The surface this nanobody covers on its target, a toxin from Cyanobacteriota, is a largely hydrophobic patch of beta sheet, bordered by loops, helical segments and an acidic C-terminal tail. The structures and every effect on binding described here come from a structure prediction model, so they are presumably sensible estimates, but none has been measured.

Target sequence, possibly one domain of the toxin: MTAQFRLTEPAIQDIEQIADYIARQSGLDRADRFLNKLDAKFAKIAQFPNLGRQRDEILPGLRSLPMDNYLILYMVIGQDVEIFRVVSGYRDLSVLFTDADD

Starting nanobody: QVQLQESGGGLVQPGGSLRLSCAASGRISSISFMSWFRQAPGKEREFVAVAYLGSDATFYADSVQGRFTVSRDDAKNTVYLQMNSLKPEDTAVYYCAILDLGSPRLGLKYWGQGTQVTVSA

Here is the predicted structure of the unmutated complex.
């Protein structure tokens, strides 16, 4: 009955890079707390998939949800939530998604 | 770089069918979305359908639900749009687009040149 979440390989790579950065800057305990907080947020998104802001201008069905200085990009796929990326939230997403015509 | 080539457009009578193809060349990650959009003269471009390449998931605009079907051939990196029960309001240039959420540059979007679909009264 409970909706689940799945992480894509790029999302896993994003999380690992962030956790490694935090560990180098602030220690392993701080990185572990970040990972636990992030996992709890993913579980909350699975329970309440409409929490994130709609980003239909990028892709219909795409949503973003902030956590700390990061944005979680996700979509409902079937009955579950797929976490696509975890990226820095200091940048406007429209600037990050560019047409590849150039 | 990814290149997109649409084909299969043409002139068809109301109630008829067409199958559009979108062939992609180049490297595409598993978290890419191959989408169909359309633009009628004097109107804004609108979403039609999308296939998520990471699963069997597909999504449709309400206006085409039940009439259009997206399918794909992963070996050919090709997505198809089967359009049935066509109506004059389906007349538009149909564009294929890819949004690759797995690229290192986060979410590069690629567009095809478009193919004309005309449903004559």
């Amino acid at each position: 009955m409970t909706a689940q979440f799945r992480l894509t390989e790029p999302a896993i790579q994003d999380i690992e890079q962030i956790a490694d950065y935090i560990a180098r800057q602030s220690g392993l305990d701080r990185a572990d707390r970040f990972l636990n907080k992030l996992d709890a947020k993913f579980a909350k998104i699975a329970q309440f998939p409409n929490l994130g802001r709609q980003r239909d201008e990028i892709l219909p069905g795409l949503r973003s949800l902030p956590m700390d200085n990061y944005l979680i990009l996700y979509m409902v796929i079937g009955q579950d939530v797929e976490i696509f990326r975890v990226v820095s939230g200091y940048r406007d997403l429209s600037v990050l998604f560019t047409d590849a015509d150039d | 770089q990814v290149q997109l080539q649409e084909s299969g457009g043409g002139l068809v009578q109301p109630g008829g069918s067409l199958r559009l193809s979108c062939a992609a060349s180049g490297r595409i990650s598993s978290i890419s979305f191959m989408s169909w959009f359309r633009q009628a003269p004097g109107k804004e471009r609108e979403f039609v359908a999308v296939a998520y390449l990471g699963s069997d998931a597909t999504f449709y605009a309400d206006s085409v639900q039940g009439r259009f079907t997206v399918s794909r051939d992963d070996a050919k990196n090709t997505v198809y749009l089967q359009m049935n029960s066509l109506k004059p309001e389906d007349t538009a240039v149909y564009y294929c687009a890819i949004l690759d959420l797995g690229s290192p540059r986060l979410g590069l979007k690629y567009w095809g040149q478009g193919t004309q679909v005309t449903v004559s009264a």

Residues are numbered sequentially along each chain, without an antibody numbering scheme. At the start, the binder's CDR1 and CDR2 loops lie over target Met75, Ile77 and Phe84, while CDR3 runs past target Arg85 and Phe97 to the tail. Each step makes one or two swaps in the reference, meaning the best design so far, and is judged against it.

## Step 1: G107T

Binder Gly107, in CDR3, only grazes target Phe97 and Thr98. Swapping it for threonine leaves predicted binding about the same, and the starting design remains the reference. Thr107 brushes those residues and target Leu96, apparently without reaching far enough to pack against them.

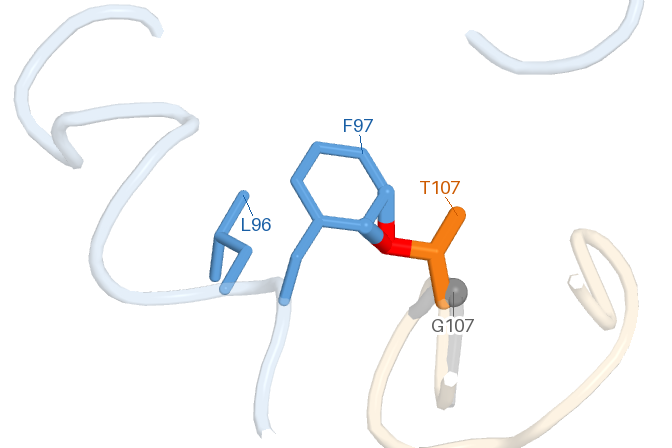
G107T beside target Leu96 and Phe97, with the old residue in gray, the new one in orange and the target's residues in blue. Dashes in these pictures mark polar contacts in a single prediction; the text counts only contacts that most of the models share.

## Step 2: I31V and G107L

In CDR1, Ile31 rests on target Thr8, Pro10 and Phe84, while binder Gly107 still skims target Phe97 and Thr98. Together the swaps give a predicted gain, and both enter the reference.

Val31 keeps the same partners with one carbon fewer, and Leu107 now packs against target Phe97. That added hydrophobic contact is a plausible cause, although the step does not separate the two swaps.

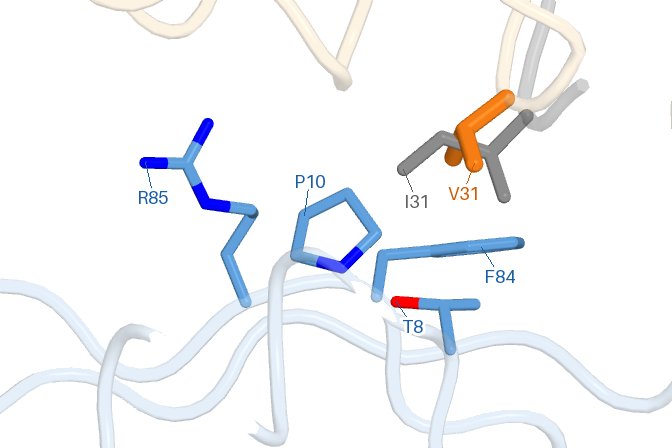
I31V with target Thr8, Pro10, Phe84 and Arg85.

## Step 3: G102Y

Tyrosine replaces Gly102, a CDR3 residue in faint contact with target Pro10 and Arg85. The predicted loss is large, and glycine stays. The binder can no longer be placed with confidence, so there are no new contacts to read. Its neighbors Leu101 and Ser103 normally form backbone hydrogen bonds to target Arg85, and this stretch may need glycine's small size or flexibility.

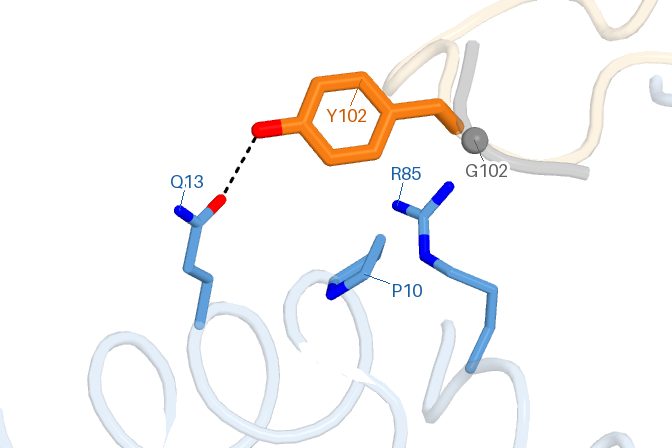
G102Y near target Pro10, Gln13 and Arg85.

## Step 4: L106M

In the current reference, Leu106 of CDR3 leans on target Val95. With methionine there, the modelled interface is neither better nor worse, so the swap is dropped. Met106 finds no stable partner, which suggests that the contact with target Val95 contributes little.

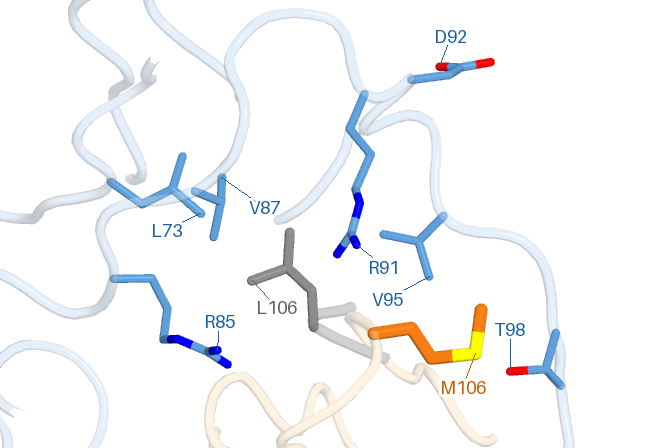
L106M amid target residues including Arg85, Val87 and Val95.

## Step 5: L99M and R105Q

Both swaps fall in CDR3, where Leu99 sits against target Ile58, Leu59 and Phe97, and Arg105 lightly meets target Val95 and Leu96. Predicted binding is essentially unchanged, and neither is kept. Met99 holds target Ile58 and Leu59 but not Phe97, while Gln105 just brushes target Leu96. The swaps may each be neutral, or their effects may cancel.

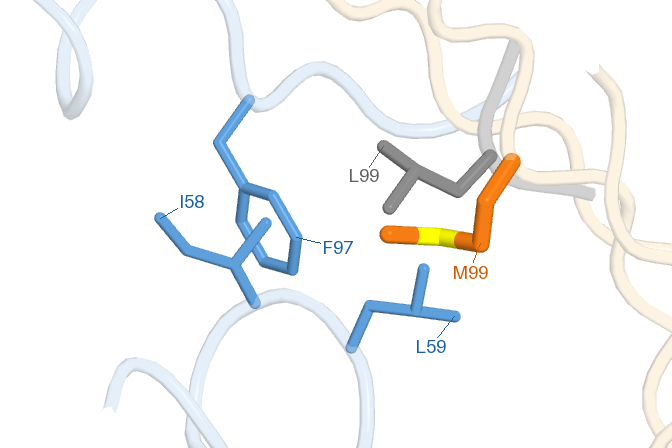
L99M with target Ile58, Leu59 and Phe97.

## Step 6: A57H and Y110R

Ala57 in CDR2 scarcely reaches target Ile77, and Tyr110 in CDR3 is similarly loose against target Ala100. This pair is predicted to strengthen binding and is carried forward.

His57 packs against target Ile77, while Arg110 lies along target Ala100 and hydrogen bonds to its backbone. Binder Phe59 also gains contact with target Pro60. Histidine probably fills space that alanine leaves open, and a positive arginine should suit the acidic tail, but either swap could account for the gain.

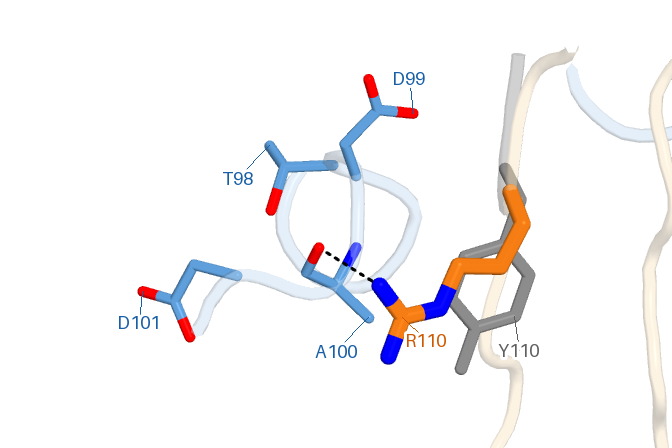
Y110R alongside target Thr98, Asp99, Ala100 and Asp101.

## Step 7: F33W and S103L

Phe33 of CDR1 nestles among target Leu59, Met75 and Phe84, and Ser103 of CDR3 makes a backbone hydrogen bond to target Arg85. With both enlarged, the modelled interface deteriorates, and the reference stands.

The new residues keep those contacts, and binder Leu101 even gains one with target Phe97, so the contacts do not explain the loss. Tryptophan may fit less comfortably, or leucine may suit the loop less well.

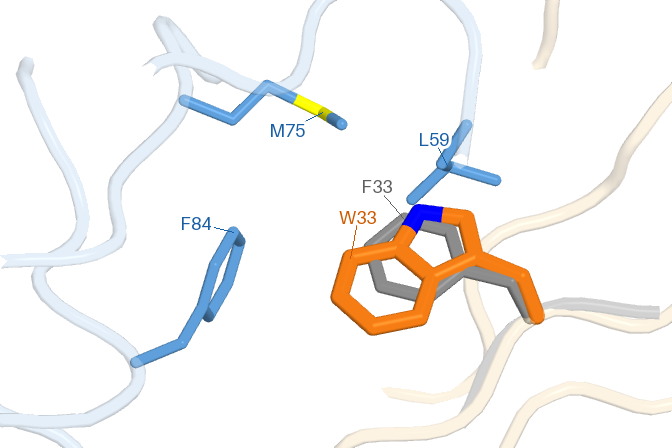
F33W among target Leu59, Met75 and Phe84.

## Step 8: V31Q

Binder Val31 covers target Thr8, Pro10 and Phe84. Glutamine in its place is predicted to weaken binding, so valine remains. Gln31 still meets target Thr8 and Pro10 but loses Phe84. Valine and isoleucine both reach that ring, suggesting that the site prefers a branched hydrophobic side chain to a polar amide.

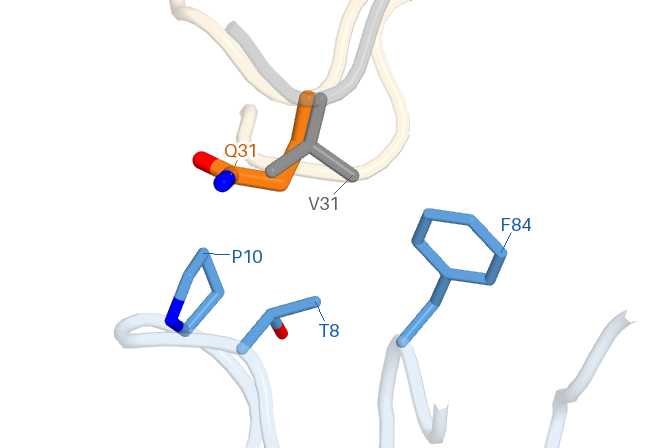
V31Q with target Thr8, Pro10 and Phe84.

## Step 9: V50P and L107V

Val50 in CDR2 has only glancing contact with target Leu59, whereas binder Leu107 presses on target Leu96 and Phe97. A large predicted loss follows, and both swaps are discarded. No reliable binding arrangement emerges. Proline lacks a backbone NH and could disturb the strand leading into CDR2, while valine shortens the reach at position 107, but their shares of the loss are unknown.

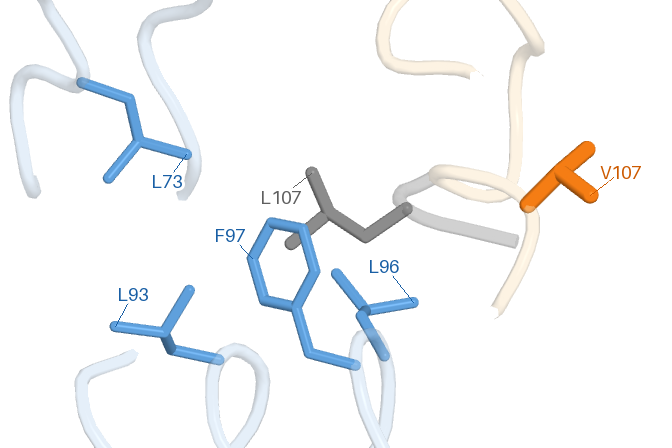
L107V near target Leu73, Leu93, Leu96 and Phe97.

## Step 10: L106M

This swap returns in an updated reference, where binder Leu106 lies against target Arg85 and Val87. Again there is no clear predicted change, and leucine is retained. Met106 keeps both partners and adds target Leu73, a reminder that touching more of the target need not improve a design.

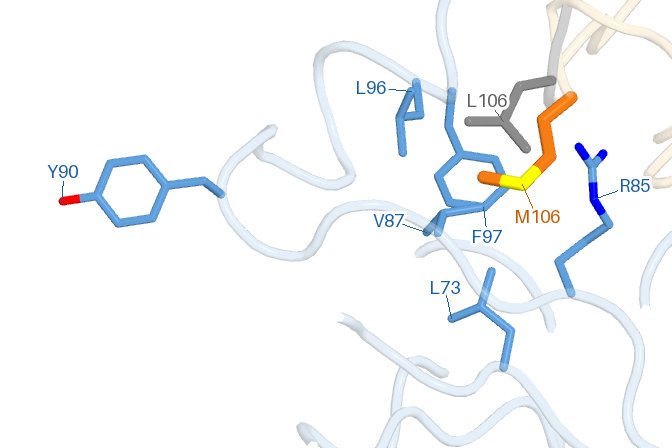
L106M with target residues including Leu73, Arg85 and Val87.

## Step 11: V31I and L107D

Binder Val31 contacts target Thr8, Pro10 and Phe84, and binder Leu107 rests on target Leu96 and Phe97. The combination brings a predicted loss and is set aside.

Ile31 has the same partners as valine, but Asp107 only skims its hydrophobic neighbors. A short, charged side chain is a poor match for them, making aspartate the likelier cause, though a contribution from position 31 cannot be excluded.

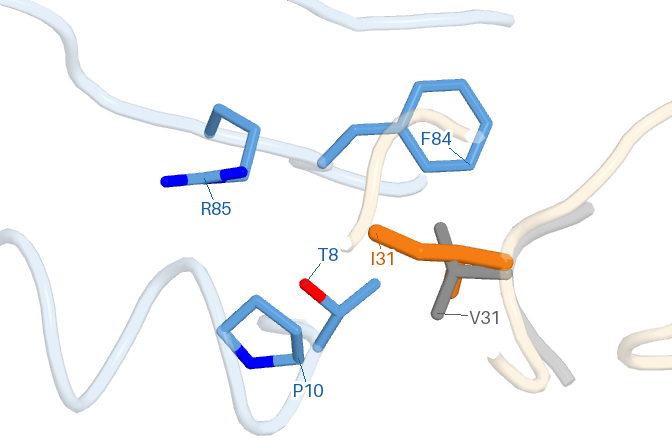
V31I beside target Thr8, Pro10, Phe84 and Arg85.

## Step 12: K109R

Lys109 of CDR3 hovers in light contact with target Ile58 and the stretch from Phe97 to Ala100. With arginine, the modelled interface improves, and this design becomes the reference.

Arg109 hydrogen bonds to the backbone of target Ile58 and packs against target Phe97, while its own backbone pairs with those of target Thr98 and Ala100. The charge is unchanged, so the benefit probably comes from arginine's broad, flat guanidinium group, which may steady the loop against the tail.

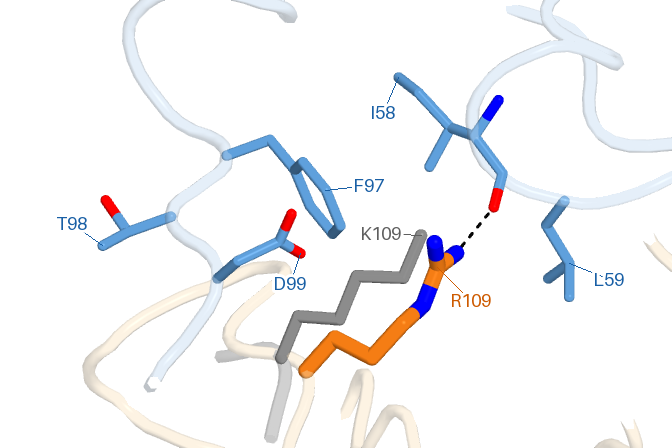
K109R with target Ile58, Leu59, Phe97, Thr98 and Asp99.

## Step 13: L99M

Binder Leu99, now touching target Leu59 and Phe97, is swapped for methionine, this time alone. The result is a predicted gain, and Met99 joins the reference.

Met99 reaches target Ile58 as well as both earlier partners. Nearby, binder Leu107 gains a backbone hydrogen bond with target Thr98, and binder Arg109 a salt bridge with target Asp99. Flexible methionine may let CDR3 settle more closely. The same swap brought no predicted benefit in step 5, so its value seems to depend on the surrounding residues, or R105Q masked it there.

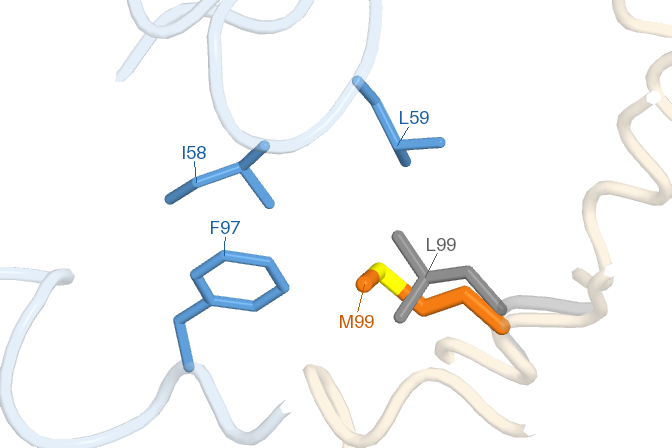
L99M next to target Ile58, Leu59 and Phe97.

## Step 14: Y52W and M99W

Tyr52 of CDR2 lies on target Ile77, Glu82 and Phe84 and hydrogen bonds to that glutamate. Binder Met99 sits among target Ile58, Leu59 and Phe97. Two tryptophans are predicted to weaken binding sharply, and neither is adopted. The model cannot settle on a trustworthy complex. Crowding at either site is a reasonable guess, since both are already well occupied.

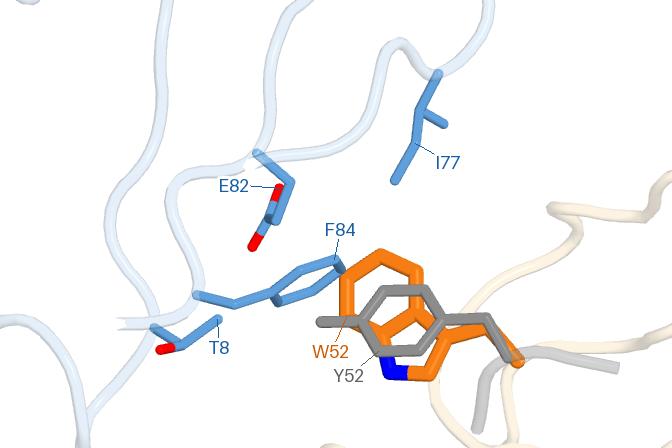
Y52W near target Thr8, Ile77, Glu82 and Phe84.

## Step 15: H57A and R105S

Binder His57 rests against target Ile77, and binder Arg105 grazes target Leu96 and Thr98. When both are shortened, the modelled interface deteriorates greatly, so the reference is unchanged.

Ala57 still touches target Ile77, Ser105 has no lasting contact, and binder Phe59 shifts from target Pro60 to Met75. These modest changes hardly explain so large a loss. Histidine may help position Phe59, or arginine's charge may matter near the acidic tail.

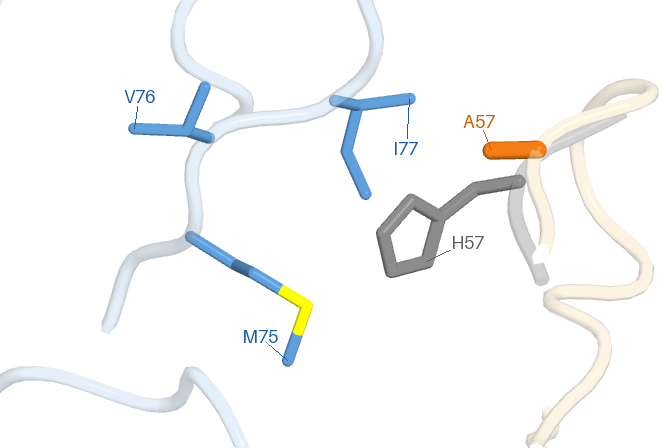
H57A with target Met75, Val76 and Ile77.

## Step 16: Y52M and L101I

Binder Tyr52 spans target Ile77, Glu82 and Phe84, with its hydrogen bond to Glu82. In CDR3, Leu101 contacts target Leu59 and Phe84 and makes a backbone hydrogen bond to target Arg85. The predicted loss is large, and both swaps are rejected.

Met52 retains only target Phe84, and Ile101 loses target Leu59 while keeping its other contacts. The bonds to target Thr98 and Asp99 gained in step 13 also disappear. Poorer packing on the sheet may loosen the hold on the tail, though neither swap can be singled out.

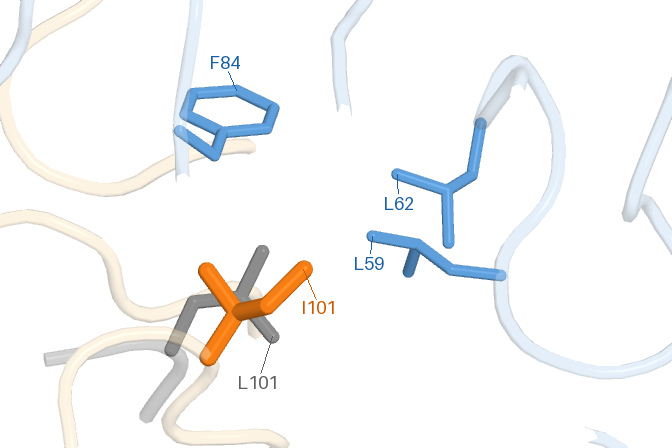
L101I beside target Leu59, Leu62 and Phe84.

## Step 17: M99V

Valine replaces binder Met99, which bridges target Ile58, Leu59 and Phe97. This is predicted to weaken binding, and methionine stays. Val99 reaches only target Leu59, and binder Leu107 loses its backbone bond with target Thr98, although binder Arg109 gains a hydrogen bond to the backbone of target Glu57. Valine is probably too short to span this site.

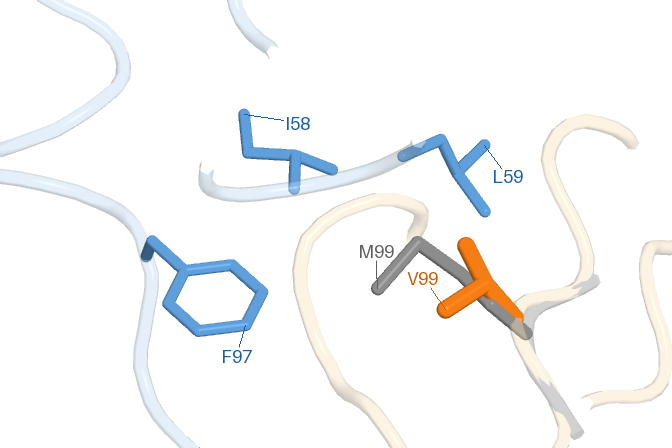
M99V with target Ile58, Leu59 and Phe97.

## The resulting design

The best design is the reference from step 13, carrying I31V, A57H, L99M, G107L, K109R and Y110R. It shows a large predicted gain over the start, and its interface is modelled with confidence.

Final sequence: QVQLQESGGGLVQPGGSLRLSCAASGRISSVSFMSWFRQAPGKEREFVAVAYLGSDHTFYADSVQGRFTVSRDDAKNTVYLQMNSLKPEDTAVYYCAIMDLGSPRLLLRRWGQGTQVTVSA

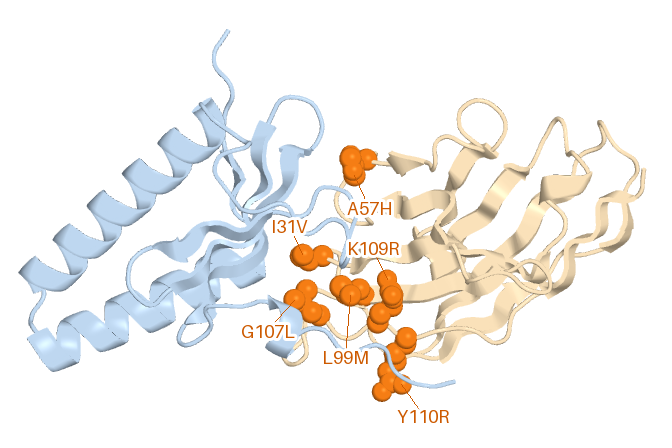
The whole final complex, with the target in pale blue, the binder in pale orange and the side chains that differ from the start as orange spheres.

## What this target wants

On the sheet and its neighboring loop, the predictions favor closely fitted hydrophobic side chains. Binder Val31, Phe33, Tyr52 and Leu101 surround target Phe84, with the tyrosine also hydrogen bonding to target Glu82. Binder His57 covers target Ile77, and binder Phe47 and Phe59 meet target Pro60.

Around target Phe97, they favor side chains with reach: a flexible methionine at binder position 99, a hydrophobic leucine at 107 and arginine at 109. Backbone hydrogen bonds and the salt bridge from Arg109 hold the acidic tail, with binder Arg110 and Trp111 alongside. Only K109R and L99M produce predicted gains alone, while the other retained swaps are supported as pairs. Binder position 106 accepts leucine or methionine about equally.

The predictions argue against polar glutamine at binder position 31, short valine at 99 and bulky tyrosine in place of Gly102. Paired swaps also cast doubt on aspartate at 107, proline at 50, tryptophan at 33, 52 or 99, replacing Tyr52 and Leu101 together, and trimming both His57 and Arg105. Overall, they favor preserving the aromatic contacts on the sheet and the backbone bonds to target Arg85 while fitting CDR3 closely to the tail.